Mutating a nanobody against an IS30-like helix-turn-helix protein

The target is a transposase IS30-like HTH domain-containing protein, or possibly one domain of it. The binding site spans helices and loops, mixing hydrophobic side chains with several positively charged ones.

Target sequence: MSGYRYLTLADRQTLEALYLEGDRVQDIADQIGVHVATVYKELKRGETGGLDRNMRREYSATLAQRRLAENFKRRGRKTDEADRSDLAEAVKV

Starting nanobody: EVQLVESGGGLVKPGGSLRLSCAASGRSISFFNMAWFRQAPGKEREFVSAIEIDGDTEYADSVKGRFTISRDNAKNSLYLQMNSLRAEDTAVYYCAAEDFGRDISNPANAQYWGQGTLVTVSS

In silico complex, binder last:
Amino acid sequence: MSGYRYLTLADRQTLEALYLEGDRVQDIADQIGVHVATVYKELKRGETGGLDRNMRREYSATLAQRRLAENFKRRGRKTDEADRSDLAEAVKV
Amino acid sequence: EVQLVESGGGLVKPGGSLRLSCAASGRSISFFNMAWFRQAPGKEREFVSAIEIDGDTEYADSVKGRFTISRDNAKNSLYLQMNSLRAEDTAVYYCAAEDFGRDISNPANAQYWGQGTLVTVSS
């Protein structure tokens, strides 16, 4: 199986926009090309603590990126392997 | 459209155990956040436990350490293992599901409900 896929900033921005517009998480996962469980994990990574207009837990792509960077520092250089492990779970459905 | 049917309720003595099942049909439970709720006579429906699509679980404080939520995608079923049962656990237990991405621990967000199964804990 070639091509493990990382979520990019563009993917997170796509997620943020579609999620705010009220798209079902399953449909967002299909559009980005990842499993639905992966999107739910990402939503938690970037959760702000508040609710959005759709009464879902608000997601921020910027916050998700910052938390990933903070997690990388806390774990030293092992964050790269953890990120790849997360991406290995994101194989297309 | 998913239909949910609970089973496994009954009469049990304090300290006993019971396993509830919620059989789903129509769609795979792998697309749903799912939860158990319960309603005792004269009380409002209250959250018991949830399992999210990503596998994370949540428990009400009153049941932590005693109840375990799980699911089996191959059997399309949700389970609640209840140990160390107490009189205060007596209630009708409901299975609930939602697929929009809202917090399933809030019953207002549940889109699908089962009919309930009665658990009675009595000497």

All structures and outcomes here come from computed predictions of the interface, and no affinity is measured. Residues are numbered sequentially along each chain, without an antibody scheme, and belong to the nanobody unless assigned to the target. Each mutant is made from and compared with the reference, the best design so far.

1. Problem: What does Asp99→Thr/Arg102→Lys do to the starting design? Solution: Predicted affinity decreases sharply. In the reference's CDR3 loop, Asp99 forms a salt bridge with target Arg24, while Arg102 hydrogen-bonds to the backbone of target Asn54 and lies against target Met55 and Arg56. The mutant has no reliable pose, perhaps because threonine lacks the charge and lysine lacks arginine's broad bonding group.

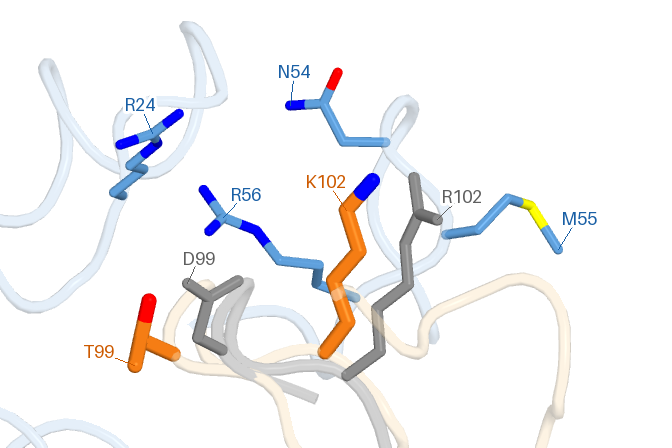
Asp99→Thr/Arg102→Lys near target Arg24, Asn54 and Arg56, with old side chains gray, new ones orange and target residues blue. The close-ups each come from a single predicted structure, whose polar contacts are dashed; the text counts only contacts that most of the models share.

2. Problem: How does Phe100→Val/Arg102→Asp fare? Solution: The modelled interaction gets much weaker. Phe100 originally rests against target Gly22, Asn54 and Arg56. The mutant cannot be placed with confidence, but valine's short reach and the loss of Arg102's contacts are both plausible causes.

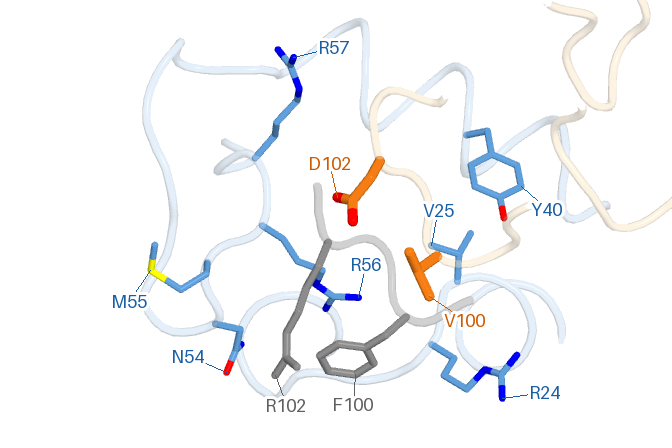
Phe100→Val/Arg102→Asp beside target Arg24, Asn54 and Arg56.

3. Problem: What follows from Asp54→Leu in CDR2? Solution: Predicted affinity is essentially unchanged, and the reference stays. Leucine gives up a salt bridge to target Lys44, keeps touching target Tyr40 and Lys41, and takes over Ile53's contact with target Ala37. This particular bridge appears dispensable.

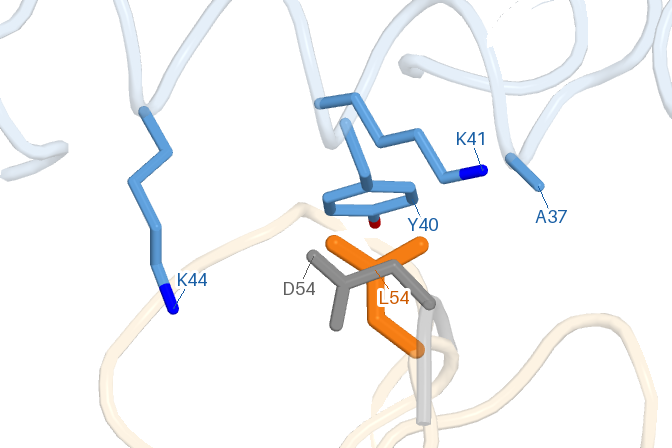
Asp54→Leu among target Ala37, Tyr40, Lys41 and Lys44.

4. Problem: What is the effect of Asp56→Ser/Arg102→Asn? Solution: There is a large decrease in predicted affinity, with no dependable pose. Serine cannot keep Asp56's salt bridge to target Lys44, and asparagine is probably too short to reproduce Arg102's contacts.

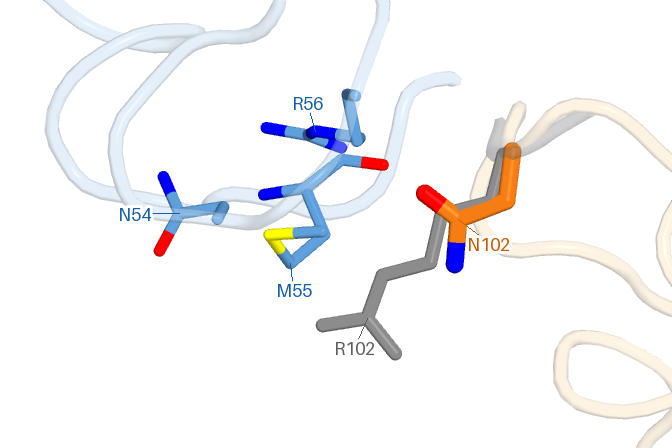
Arg102→Asn laid onto the reference pose, near target Asn54, Met55 and Arg56.

5. Problem: What happens with Phe100→Met/Gly101→Tyr? Solution: Predicted affinity increases greatly, and this mutant becomes the reference. Where glycine only grazes the surface, Tyr101 nestles among target Tyr19, Tyr40, Leu43, Lys44 and Arg57. It hydrogen-bonds to target Glu47 and the backbone of target Lys44, and through its own backbone to target Arg57. Met100 exchanges target Gly22 and Asn54 for Arg24 while holding on to target Arg56. Filling the space at 101 probably matters, though the two mutations are not separated.

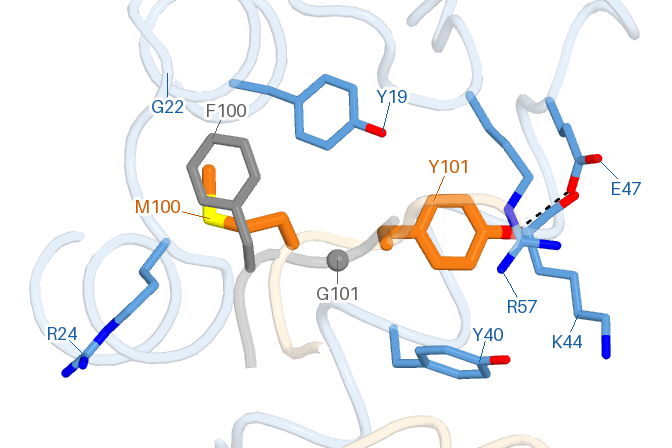
Phe100→Met/Gly101→Tyr with target Tyr19, Arg24, Tyr40, Glu47 and Arg57.

6. Problem: How does Asp56→Asn/Tyr101→Trp compare? Solution: The modelled interaction is far weaker. Tryptophan loses tyrosine's contacts with target Tyr19, Lys44 and Glu47, suggesting that the larger ring fits poorly. The salt bridges from Asp56 and Glu52 to target Lys44 also disappear.

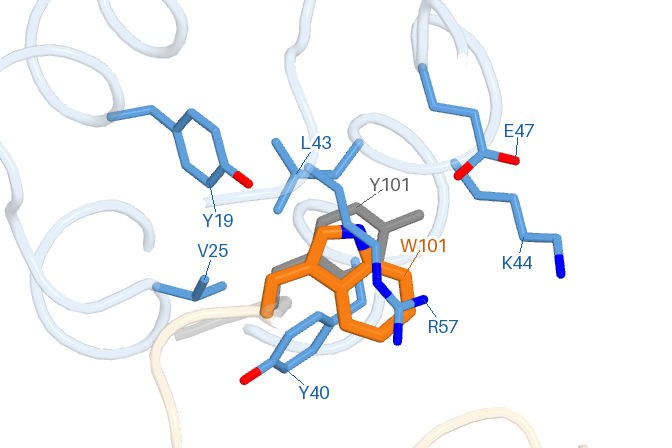
Tyr101→Trp among target Tyr19, Tyr40, Leu43 and Glu47.

7. Problem: What about Met100→Thr/Tyr101→Trp? Solution: Predicted affinity decreases steeply, and no convincing pose emerges. Short, branched threonine may fail to span target Arg24 and Arg56 as methionine does, while tryptophan may crowd the tyrosine's pocket.

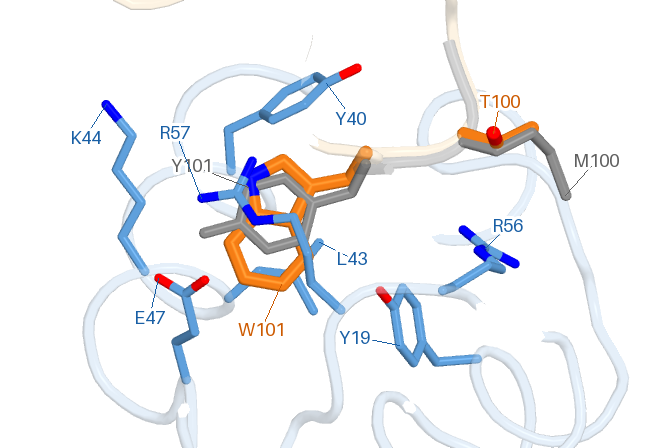
Met100→Thr/Tyr101→Trp near target Tyr40, Arg56 and Arg57.

8. Problem: What does Glu98→Asp/Met100→Tyr do? Solution: It makes the modelled interaction much weaker. Tyr100 keeps methionine's partners, and position 98 goes from no steady contact to brushing target Tyr40. Elsewhere, Phe31 gains a backbone hydrogen bond to target Tyr40, but Asp54 leaves that ring and Arg102 loses its bond to target Asn54. The bulkier residue at 100 may shift the loop.

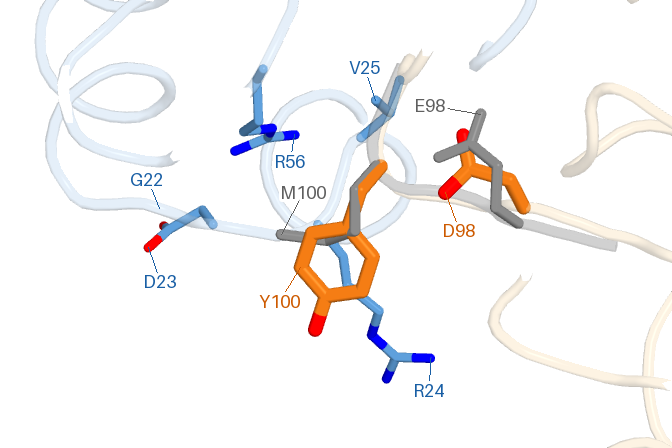
Glu98→Asp/Met100→Tyr beside target Gly22, Arg24 and Arg56.

9. Problem: How does Phe31→Ser/Asn33→Ala in CDR1 fare? Solution: Predicted affinity decreases. Position 31 trades packing against target Gln26 and Val36 for a backbone hydrogen bond to target Tyr40, while alanine drops Asn33's bond to that tyrosine. Arg27's bond to target Gln26 and Glu52's bridge to target Lys44 go too, so the cost may be shared.

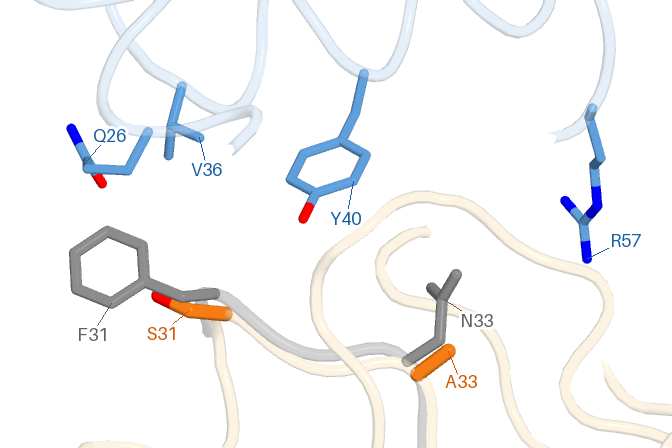
Phe31→Ser/Asn33→Ala with target Gln26, Val36 and Tyr40.

10. Problem: What comes of Asp54→Ser/Met100→Trp? Solution: The modelled interaction weakens greatly, leaving the pose uncertain. Serine removes a salt bridge to target Lys44, but leucine does so harmlessly in mutant 3. Tryptophan's bulk beside target Arg24 and Arg56 is therefore the likelier cause.

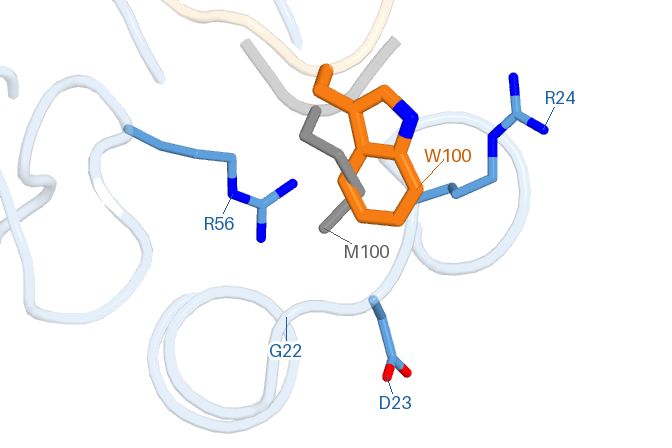
Met100→Trp near target Gly22, Asp23, Arg24 and Arg56.

11. Problem: What is the effect of Phe31→Asp/Tyr101→Phe? Solution: Predicted affinity holds about level, so neither mutation is kept. Asp31 only skims Phe31's partners, target Gln26 and Val36. Phe101 fills tyrosine's pocket without the hydrogen bonds to target Lys44 and Glu47, which suggests that the ring matters more than the hydroxyl.

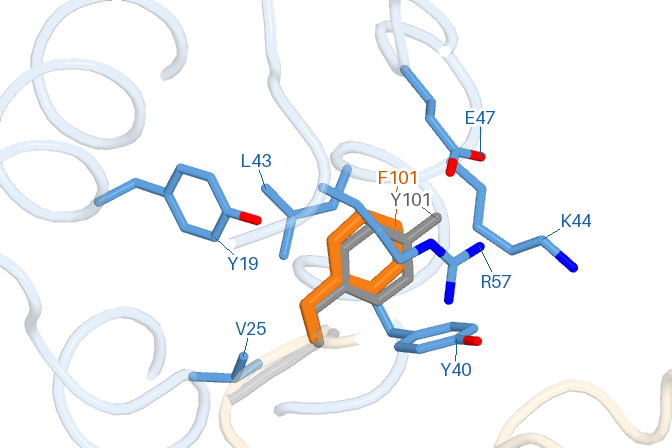
Tyr101→Phe among target Tyr19, Tyr40, Lys44 and Glu47.

12. Problem: What happens with Arg27→Ile/Arg102→Thr? Solution: Predicted affinity decreases markedly. Isoleucine removes a positive charge near target Arg24, but also a hydrogen bond to target Gln26. Thr102 still touches target Arg56 but loses the bond to target Asn54. Asp99's packing against target Arg24 and Tyr101's backbone bond to target Arg57 also go, hinting that Arg102 steadies the loop.

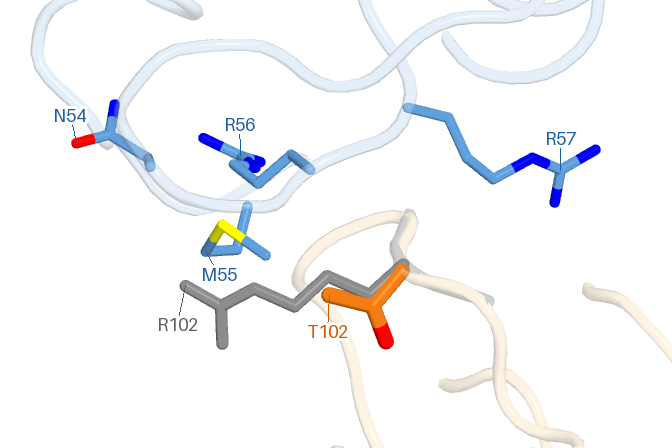
Arg102→Thr beside target Asn54, Met55, Arg56 and Arg57.

13. Problem: What does Phe31→Ile do alone? Solution: The modelled interaction is about as strong as before, and the reference stands. Isoleucine hardly reaches target Gln26 and Val36, so the ring's packing there seems to contribute little.

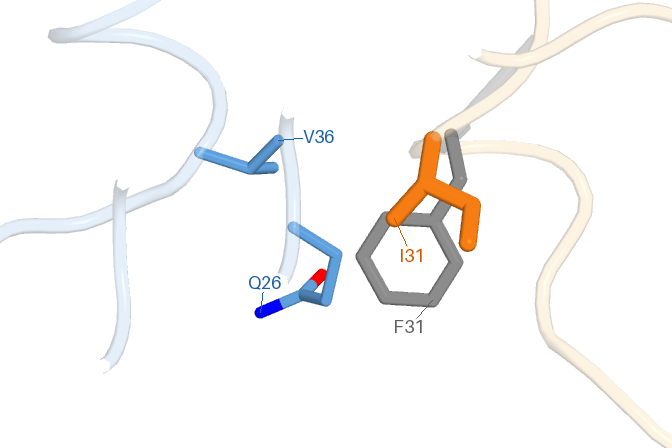
Phe31→Ile next to target Gln26 and Val36.

14. Problem: How does Ile53→Met in CDR2 compare? Solution: The modelled interaction gets stronger, and Met53 is carried forward. It keeps isoleucine's contact with target Tyr40 and adds target Val36. A longer, flexible side chain probably covers this hydrophobic helix surface better.

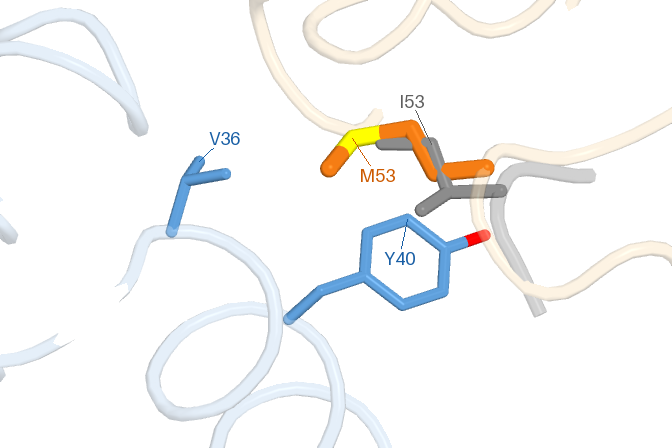
Ile53→Met next to target Val36 and Tyr40.

15. Problem: What follows from Met100→Phe/Arg102→Gln? Solution: Predicted affinity decreases heavily, with no trustworthy pose. The starting design accommodates Phe100, so losing Arg102's contacts with target Asn54, Met55 and Arg56 is a likely factor, though losing methionine may add to it.

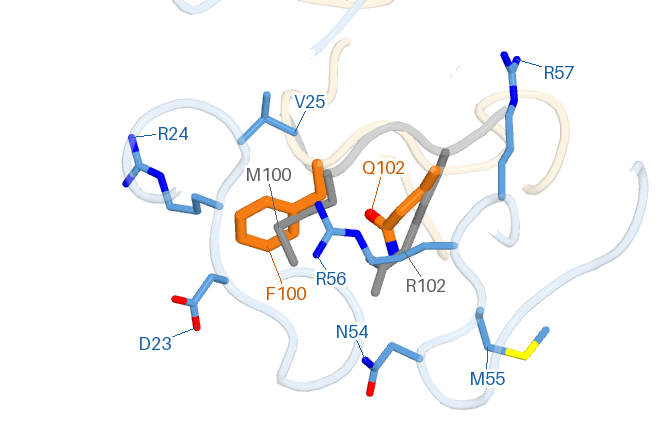
Met100→Phe/Arg102→Gln with target Arg24, Asn54 and Arg56.

16. Problem: What about Met100→Tyr/Tyr101→Trp? Solution: The modelled interaction becomes far weaker, and its geometry is unresolved. Enlarging both neighbours may disturb their backbone hydrogen bonds to target Arg56 and Arg57.

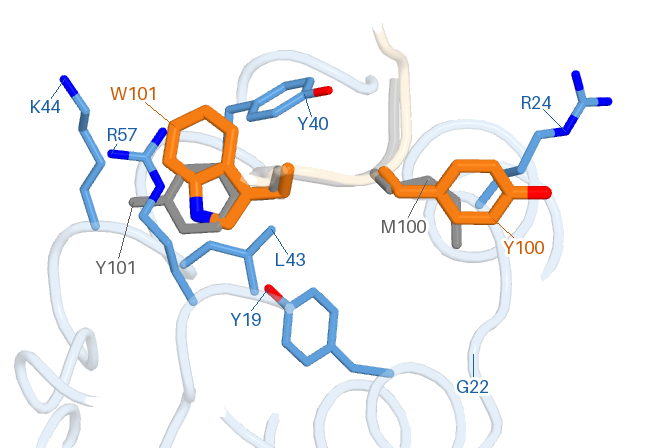
Met100→Tyr/Tyr101→Trp near target Tyr19, Arg24, Tyr40 and Arg57.

17. Problem: How does Phe31→Asp/Glu98→Asp fare? Solution: Predicted affinity increases, and both mutations join the reference. Asp31 stays against target Gln26, leaves target Val36 and bonds through its backbone to target Tyr40, which Asp98 only brushes. Asp99 gains a backbone pairing with target Val25, Asp54 settles against target Lys44, and Asn33 against target Tyr40. However, Asn33 and Glu52 lose hydrogen bonds to that tyrosine, and Met53 leaves target Val36. A small resettling of the interface may explain the gain, which neither mutation produces in its earlier pairing.

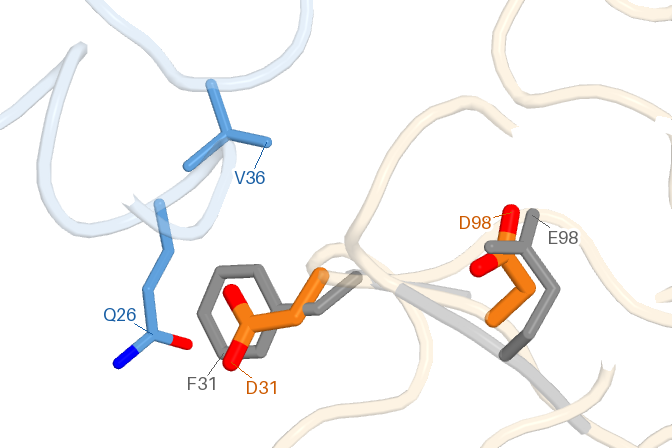
Phe31→Asp/Glu98→Asp with target Gln26 and Val36.

18. Problem: What does Asp99→Ile/Tyr112→Trp do? Solution: The modelled interaction gets much weaker, and the mutant cannot be reliably positioned. Tyr112 scarcely meets target Arg24, whereas Asp99 lies against it in a salt bridge, so the lost charge is the more plausible cause.

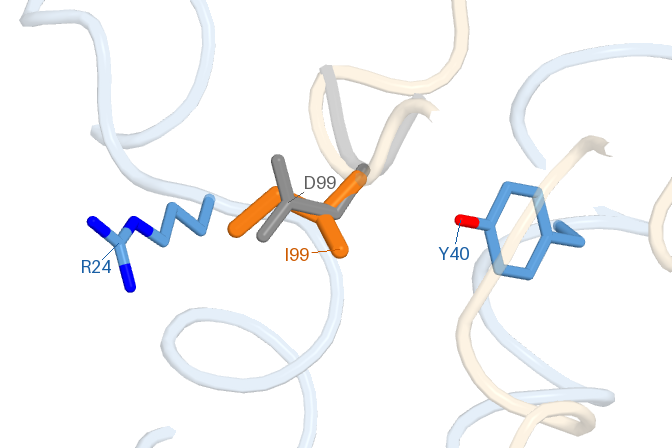
Asp99→Ile laid onto the reference pose, near target Arg24 and Tyr40.

19. Problem: What comes of Met100→His/Tyr101→Asp? Solution: Predicted affinity decreases sharply, without a credible pose. Aspartate removes the pocket-filling ring and would put a negative charge near target Glu47. Histidine may also fit target Arg24 and Arg56 less well than methionine.

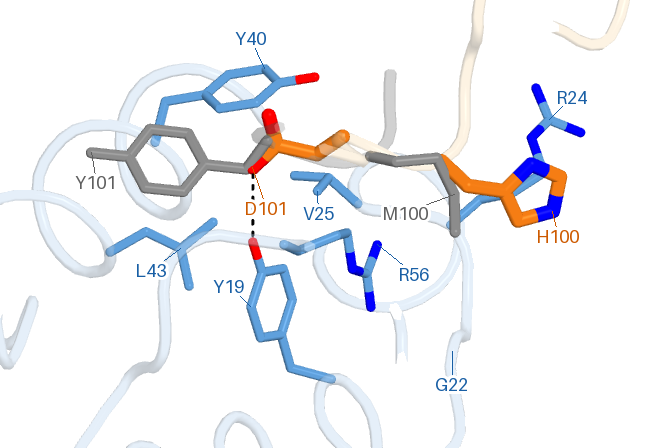
Met100→His/Tyr101→Asp among target Tyr19, Arg24, Tyr40 and Arg56.

The best design overall is mutant 17, with a predicted affinity far above that of the start and a confidently modelled interface. It carries Phe31→Asp/Ile53→Met/Glu98→Asp/Phe100→Met/Gly101→Tyr.

Final nanobody: EVQLVESGGGLVKPGGSLRLSCAASGRSISDFNMAWFRQAPGKEREFVSAIEMDGDTEYADSVKGRFTISRDNAKNSLYLQMNSLRAEDTAVYYCAADDMYRDISNPANAQYWGQGTLVTVSS

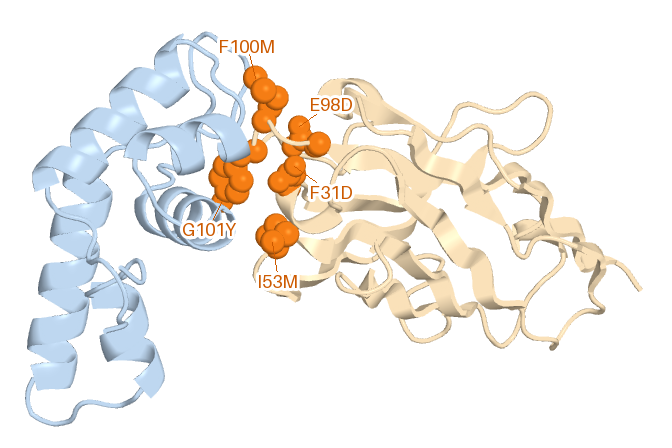
The whole final complex, with the target pale blue, the nanobody pale orange and side chains that differ from the start as orange spheres.

The predictions favor an interface carried by CDR3 positions 99 to 102. Position 99 suits an acid paired with target Arg24, and 100 a flexible methionine against target Arg24 and Arg56. Position 101 suits a single aromatic ring, tyrosine or apparently phenylalanine, among target Tyr19, Tyr40, Leu43, Lys44 and Arg57. Arginine at 102 reaches the backbone of target Asn54.

Around this core, the models favor methionine at 53 and asparagine at 33 against target Tyr40, and aspartates at 31 and 98 together. The acids at 52, 54 and 56 pair with target Lys44, although Asp54 can give way to leucine, and position 31 needs no ring.

The predictions argue against replacing Asp99 or Arg102, putting tryptophan or aspartate at 101, or exchanging Met100 for a ring or a short, branched side chain. Each of these cautions rests on paired mutations, so the cost of any one change remains an inference.